Side chain choices for a minibinder against a Streptomyces DUF6197 family protein

The binder covers a surface made of loops and neighboring helices on a DUF6197 family protein from Streptomyces. This patch mixes nonpolar side chains and exposed backbone with both acidic and basic residues. The binder is a helical miniprotein of 90 residues.

Target sequence: MTTVSPEQTASILTASADYIETHGWHQGSLRNPNGAVCAMGAITTIAPPDANRQTSAAERVALAALARYLDLKPEPGDTSPIAMNPGLLVSAWNDDAEDADQVITAMRHTAKDLLGGAQ

Starting binder: MKLEERIDRLIERFARGEISPKSFVAELKRIVDEYPDLLEAVSEFGRSLRRYFSDPANPRAASRLQYVLYFWASDEITDDDLDEVLEELL

This is the structural model for those sequences.
């Protein structure tokens, strides 16, 4: 079982925010032809997949931490077997965000919140 | 035929109702296995999905399906879960 520390999770979220700031923010898909990414796309890029193409534990924990910080919930009436998937919740939130600053700030604040208990 | 063209034609056939969801999933898995980068494969899916699954009543449908395909391709959701999502689109 892979254990992902709050420090590793915060590092991923911080690097993901920096990635969006550098490469551009995107809505409606994971990445556009110019290399801009949504929140999920950034985290996926920073936290590469495990062997066998599975989503890495680091990626899963980072998506869950961001979803939890934002208190994301599925749409009312969504009965999909995947409605509670943190990556899908984060992606939907990203696509409703007003601008890149909302996404970047949320990632950086989640990272800071994770490290706030380190003392 | 380039992998991008295979994706586009497969998604077009599915949108036209020419193949079943189970056949679509099987063909997608074969194509995904040929891509070296999962994010690249799913990005190509998204481009074709937006072309063939435009729906004014559900403008986020193509984006949602692209995100679902990412998690399916990374083994986070099952073939049966994907099949169920696809049937909801139809």
């Amino acid at each position: 079982m892979t254990t992902v520390s709050p420090e590793q999770t915060a590092s991923i979220l911080t690097a993901s925010a920096d990635y969006i700031e550098t490469h551009g923010w995107h809505q409606g898909s994971l990445r556009n032809p110019n290399g801009a990414v949504c929140a999920m796309g950034a985290i996926t890029t920073i936290a590469p997949p495990d062997a066998n193409r599975q989503t890495s534990a680091a990626e899963r924990v980072a998506l869950a931490a961001l979803a939890r910080y934002l208190d994301l919930k599925p749409e009312p009436g969504d009965t999909s077997p995947i409605a509670m998937n943190p990556g899908l919740l984060v992606s939907a939130w990203n696509d409703d965000a007003e601008d890149a600053d909302q996404v970047i700030t949320a990632m950086r604040h989640t990272a800071k919140d994770l490290l706030g208990g380190a003392q | 035929m380039k992998l991008e063209e295979r994706i586009d034609r497969l998604i077009e056939r599915f949108a036209r109702g020419e193949i079943s969801p189970k056949s679509f999933v099987a063909e997608l898995k074969r194509i995904v296995d040929e891509y070296p980068d999962l994010l690249e494969a799913v990005s190509e899916f998204g481009r074709s999905l937006r072309r063939y699954f435009s729906d004014p009543a559900n403008p986020r449908a193509a984006s949602r399906l692209q995100y679902v395909l990412y998690f399916w391709a990374s083994d986070e959701i099952t073939d049966d879960d994907l099949d169920e999502v696809l049937e909801e689109l139809l």

Nothing here is measured: the structures are predictions, and every effect on binding reflects a model's judgment of the interface. Each step is built on the best design so far and compared with it.

The first step is S74Q, in binder helix 4, and the predicted effect is neutral. Serine and glutamine both lie against target Q54 and T55 and hydrogen bond to T55, although the glutamine variant lacks a backbone-to-backbone bond with it. There seems to be room for a longer polar side chain but no benefit, so serine stays.

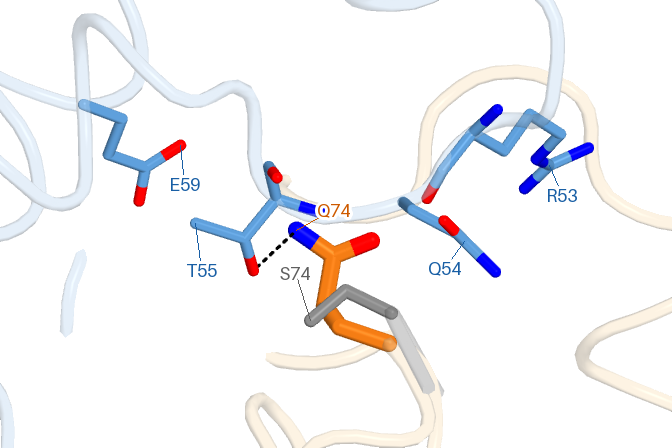
Binder S74Q near target R53, Q54, T55 and E59, with the old side chain in gray, the new one in orange and target residues in blue. Here and below, any dashes link polar atoms that lie close in one sampled model; only those that persist from model to model count as bonds in the text.

Next comes F71V, also in helix 4, which is predicted to improve binding greatly. Phenylalanine touches target M40, L63, G87 and L88, while valine reaches only L88. Meanwhile binder Y67 gains a hydrogen bond to the backbone of target G28, and binder D81 meets target I82. The ring may be too bulky to let the surrounding residues settle. V71 is carried forward.

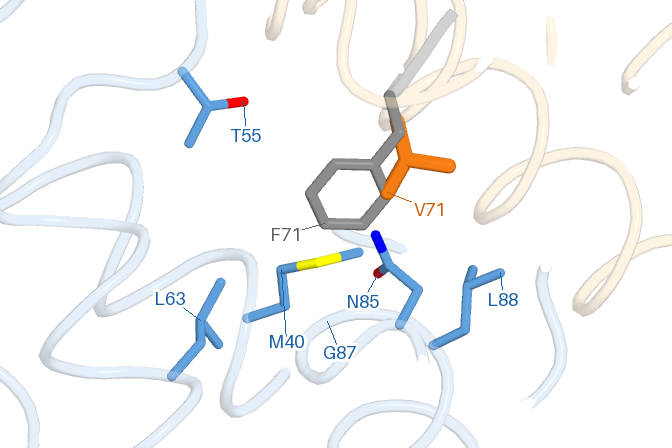
Binder F71V with target M40, L63, G87 and L88.

Y67G and V68L, neighbors in helix 4, together underperform badly in silico. The model cannot place this variant with confidence. Beforehand, the tyrosine lies across target S29, L30, M40, S91 and D95, with hydrogen bonds to D95 and the G28 and S29 backbone, and the valine touches target I82 and L88. Glycine removes the ring and tends to weaken helices, a likely cause, though leucine may contribute.

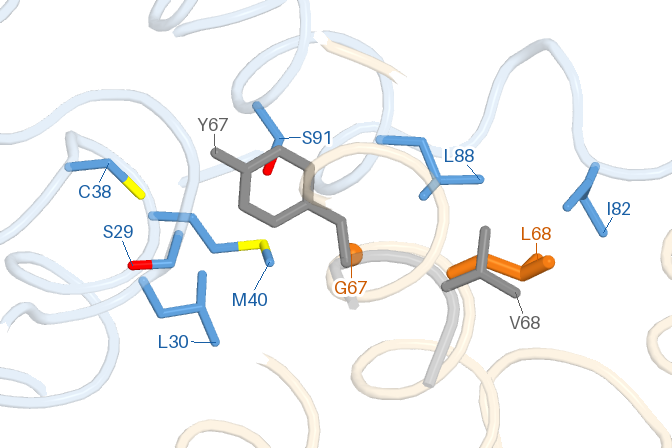
Binder Y67G and V68L with target S29, L30, M40, I82 and L88.

For E76Y with I77A, in the loop after helix 4, the predicted effect is strongly negative. Again no reliable pose emerges. The glutamate had rested against target R60 and the isoleucine against target I82, so the pair gives up both a complementary charge and a nonpolar contact. Either loss could matter.

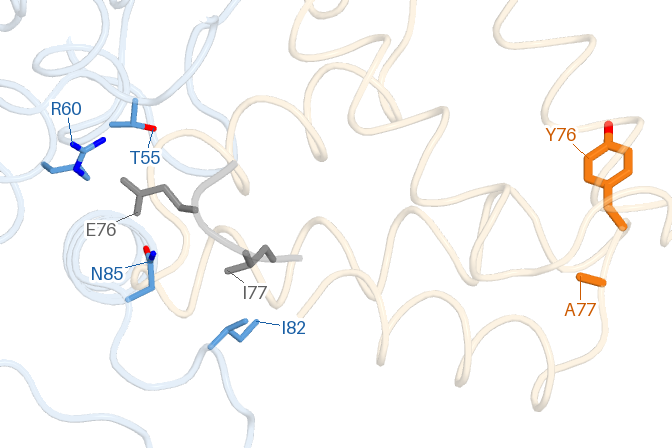
Binder E76Y and I77A, laid onto the earlier design's pose, near target T55, R60, I82 and N85.

Combining S43D in helix 3 with I77L in the loop makes the binder more likely to bind, by the model. Serine only grazes target R31, whereas aspartate lies against it and forms a salt bridge. Leucine keeps the isoleucine's contact with target I82 and adds P81. Both changes make chemical sense, but their shares cannot be separated. Both join the best design so far.

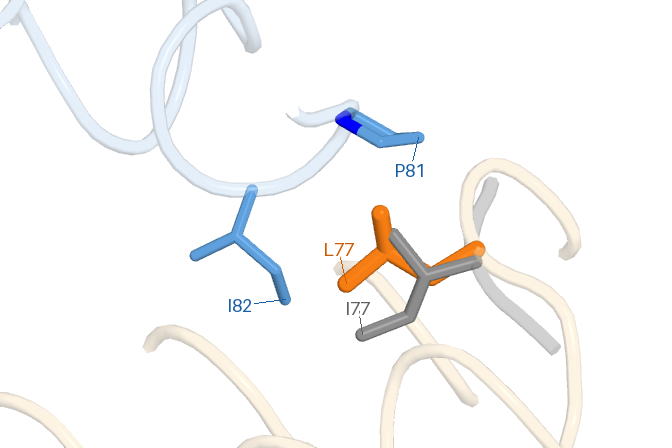
Binder I77L beside target P81 and I82.

Y67S, paired with D81M in helix 5, is predicted to impair binding severely. Serine merely brushes target M40, L88 and S91, and the tyrosine's hydrogen bonds are gone. Methionine gives up the aspartate's contact with target P81 and hardly reaches I82. Serine is probably too short to span the site, though both positions lose contact.

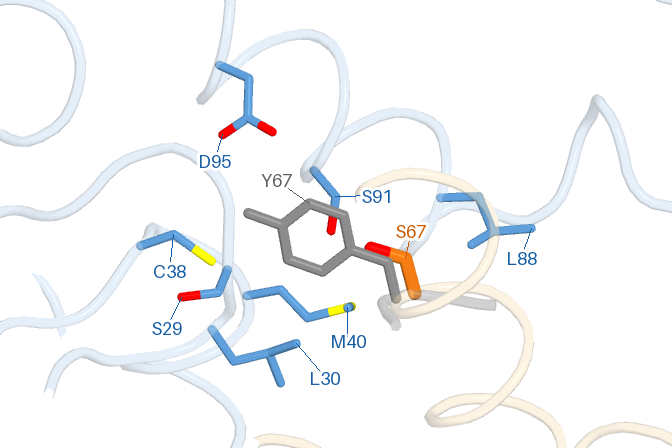
Binder Y67S with target S29, L30, M40, L88, S91 and D95.

The following step joins V42L in helix 3 to Y67W, and it underperforms by a wide margin in silico. Position 42 only skims target L30 with either side chain. Tryptophan still covers much the same patch and hydrogen bonds to target D95, but loses the bonds to the G28 and S29 backbone. This suggests that aromatic bulk cannot replace tyrosine's particular geometry, with the caveat that V42L is untested alone.

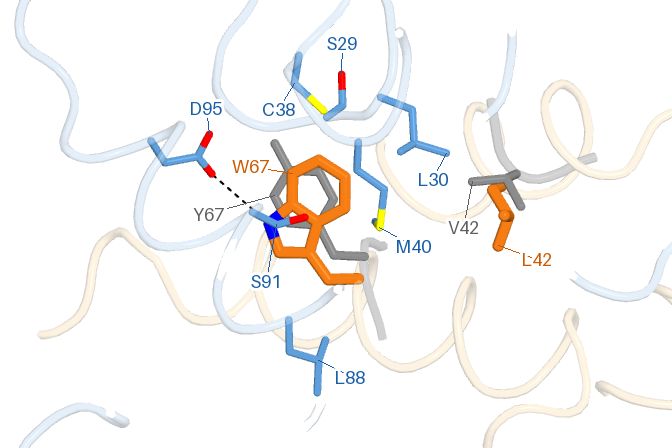
Binder Y67W and V42L with target S29, L30, C38, M40, S91 and D95.

With Y70R alone, in helix 4, the predicted effect is negative. Tyrosine sits on target L30, M40 and T44 and hydrogen bonds to T44 and E59. Arginine keeps L30 and M40 and makes a salt bridge to E59, but loses T44. A flexible charged chain apparently suits this partly nonpolar spot less well than a ring tipped with a hydroxyl.

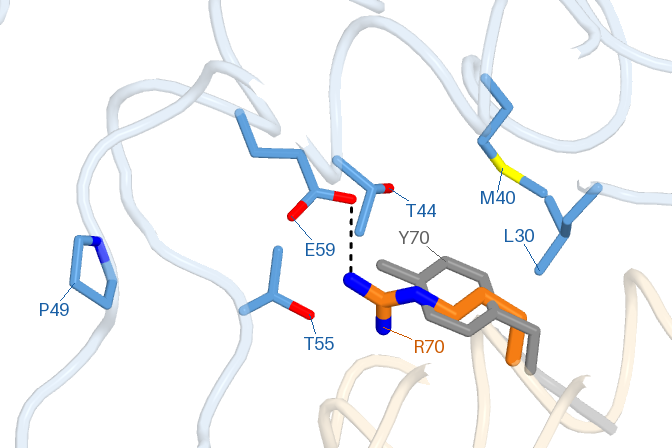
Binder Y70R with target L30, M40, T44 and E59.

R60K and S63Y, both in helix 4, leave the binder much less likely to bind, by the model. Lysine preserves the salt bridge to target D96 but loses the arginine's contact with D95, including a hydrogen bond to its backbone. Tyrosine still touches target G28 but lacks the serine's bond to that backbone. The lost bonds are a plausible explanation, since charge and proximity both survive.

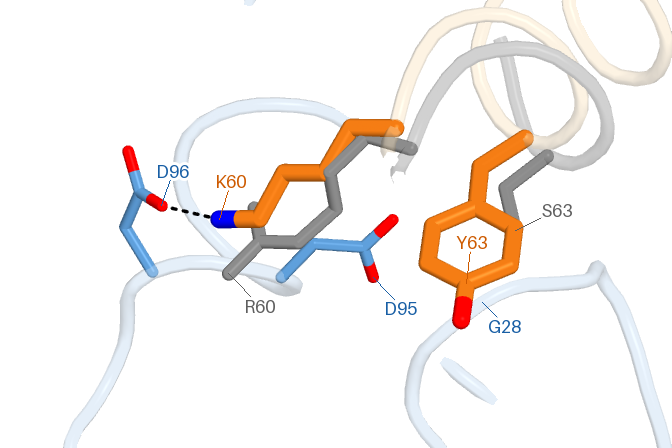
Binder R60K and S63Y with target G28, D95 and D96.

R50D in helix 3, together with V71A, is predicted to impair binding. The arginine is only loosely near target G28 and S29, while the valine in this design touches target M40, N85 and L88. Neither replacement holds a lasting contact. Position 71 may need an intermediate size, with alanine too small, although the charge reversal could also be responsible.

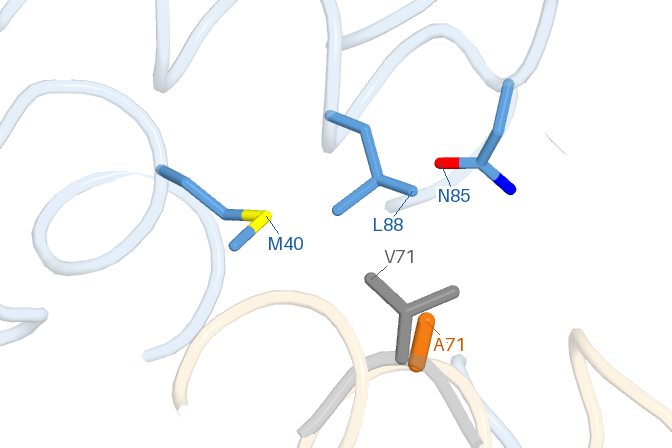
Binder V71A with target M40, N85 and L88.

Then Q66E in helix 4 is tried with L77Q, and the predicted effect is sharply negative. The model finds no trustworthy arrangement for the complex. Glutamine 66 had little contact with target G28 and S29, but leucine 77 had rested on target P81 and I82. Putting a polar amide on that nonpolar patch is one suspect, and the added negative charge is another.

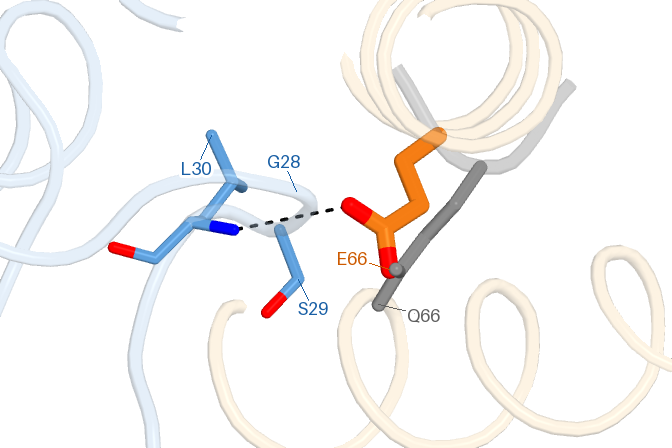
Binder Q66E near target G28, S29 and L30.

D43N plus Y67L underperforms heavily in silico. Neutral asparagine loses the salt bridge and steady contact with target R31. Leucine retains only target L30 from the tyrosine's broad footprint and has no side chain group for hydrogen bonding. Both losses probably count.

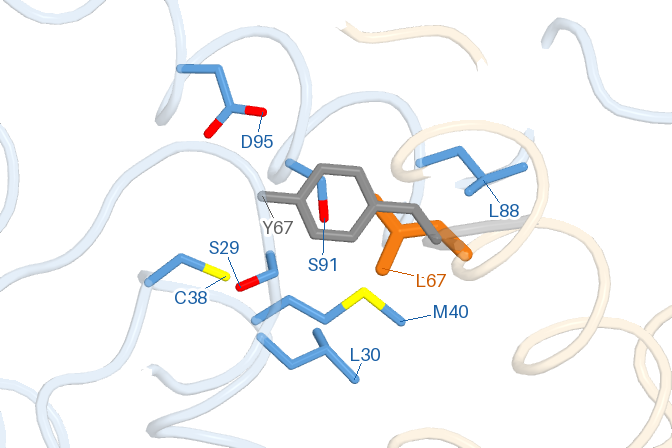
Binder Y67L with target S29, L30, M40, S91 and D95.

L38V in helix 3 and S74T in helix 4 are together predicted to improve binding. Neither old residue has a stable target contact in the best design so far. Both new ones touch target P49 and R53, and threonine also meets T55, with a backbone-to-backbone hydrogen bond. Binder V32 now rests on R53 too, and binder D33 forms a salt bridge with it. Compact branched side chains may help this target loop nestle in. The pair is carried forward.

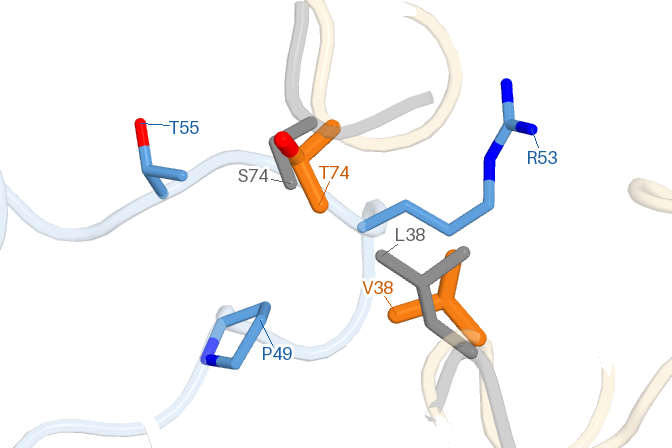
Binder S74T and L38V with target P49, R53 and T55.

The predicted effect of V68L with Y70N is strongly negative. Leucine only grazes target I82 and L88, where valine sat firmly on L88. Asparagine keeps target L30 and M40 but loses the tyrosine's hydrogen bonds to T44 and E59, presumably for lack of reach. Binder V38 and T74 also lose target P49, so the disturbance seems to spread.

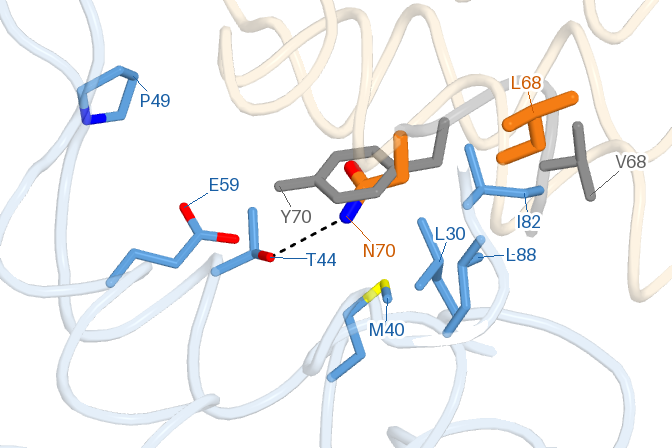
Binder Y70N and V68L with target L30, M40, T44, E59, I82 and L88.

V32F in helix 2, combined with Q66K, makes the binder less likely to bind, by the model. Lysine improves on the glutamine's marginal contact, touching target S29 and hydrogen bonding to the G28 backbone. However, phenylalanine trades the valine's packing on target R53 for a backbone hydrogen bond, and binder D33 loses its salt bridge there. Binder R60 also loses its bond to target D95. These losses may outweigh the gain.

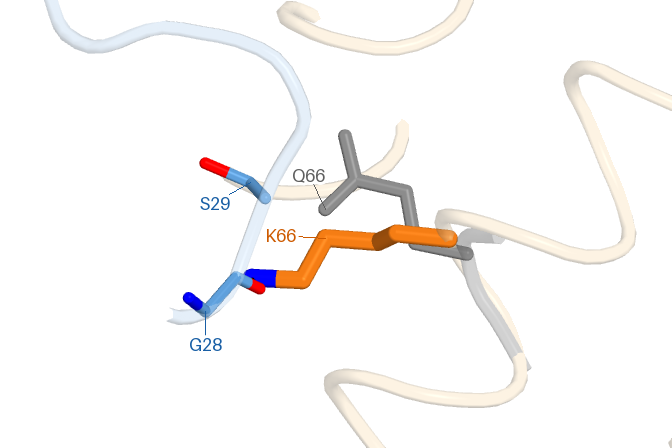
Binder Q66K beside target G28 and S29.

Q66K paired instead with D75G, in the loop after helix 4, is predicted to impair binding greatly. This time lysine, like glutamine, hardly engages target G28 and S29. Glycine loses the aspartate's hydrogen bond and close contact with target Q54, and binder V32, D33 and V38 lose their side chain hold on R53. A floppier loop could explain this, though lysine is not ruled out.

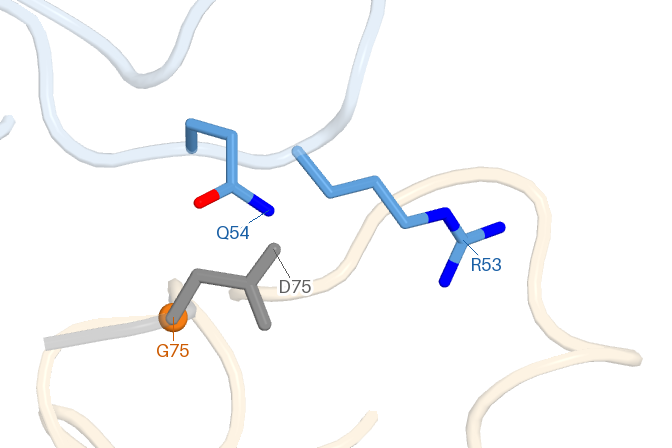
Binder D75G near target R53 and Q54.

K29F in helix 2 with R60L underperforms in silico. Lysine has no regular target contact, and phenylalanine just brushes target R53. Leucine abandons the arginine's interactions with target D95 and D96, as expected for a nonpolar group facing acids, and this is the likelier cause.

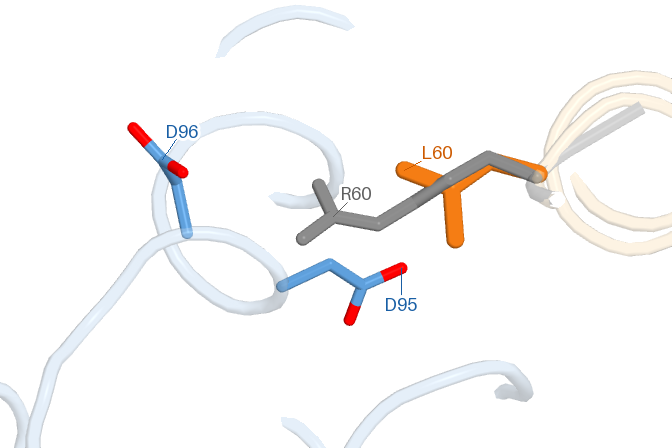
Binder R60L near target D95 and D96.

For D43W with R60V, the predicted effect is large and negative. Tryptophan lies on target R31 and P33 but cannot replace the aspartate's salt bridge, while valine loses target D95 and D96. The added nonpolar contact does not appear to compensate for removing charge pairing at both sites.

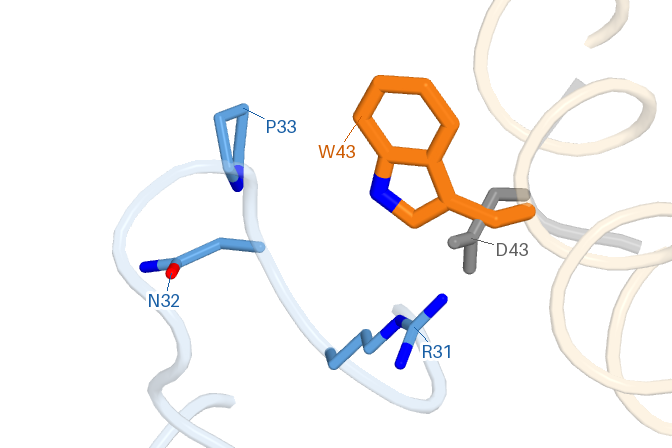
Binder D43W with target R31, N32 and P33.

The best design overall carries L38V, S43D, F71V, S74T and I77L. It far outperforms the start in silico, and its interface is predicted with confidence.

Final binder: MKLEERIDRLIERFARGEISPKSFVAELKRIVDEYPDVLEAVDEFGRSLRRYFSDPANPRAASRLQYVLYVWATDELTDDDLDEVLEELL

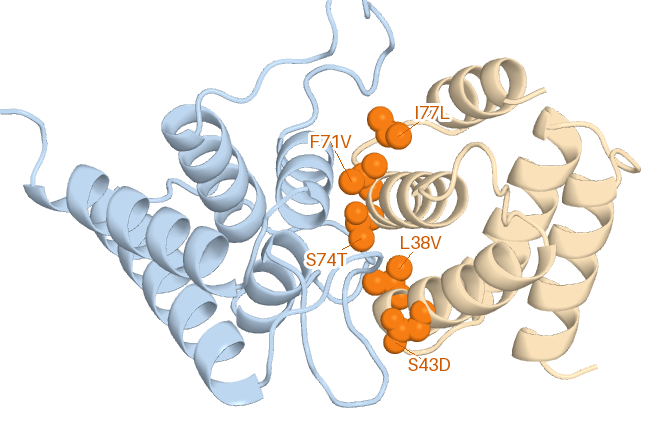
The final complex, with the target in pale blue, the binder in pale orange and side chains that differ from the start as orange spheres.

The predictions favor an interface centered on binder helix 4, with Y67 and Y70 covering target L30 and M40 while hydrogen bonding to the polar groups around them. They favor valine over phenylalanine at binder 71, beside target L88, and retain valine at 68. Around that core, binder R60 pairs with target D95 and D96, D43 with target R31, and D33 with target R53. Small branched residues at binder 32, 38 and 74 suit the target's P49 to T55 loop, binder S63 and D75 supply hydrogen bonds, and leucine at 77 suits target I82.

By the same predictions, avoid replacing either tyrosine, crowding position 71, removing the paired charges, or stripping side chains from the binder loop at 75 to 77. Only S74Q, F71V and Y70R are tested singly, so the other preferences are inferred from pairs and are less certain.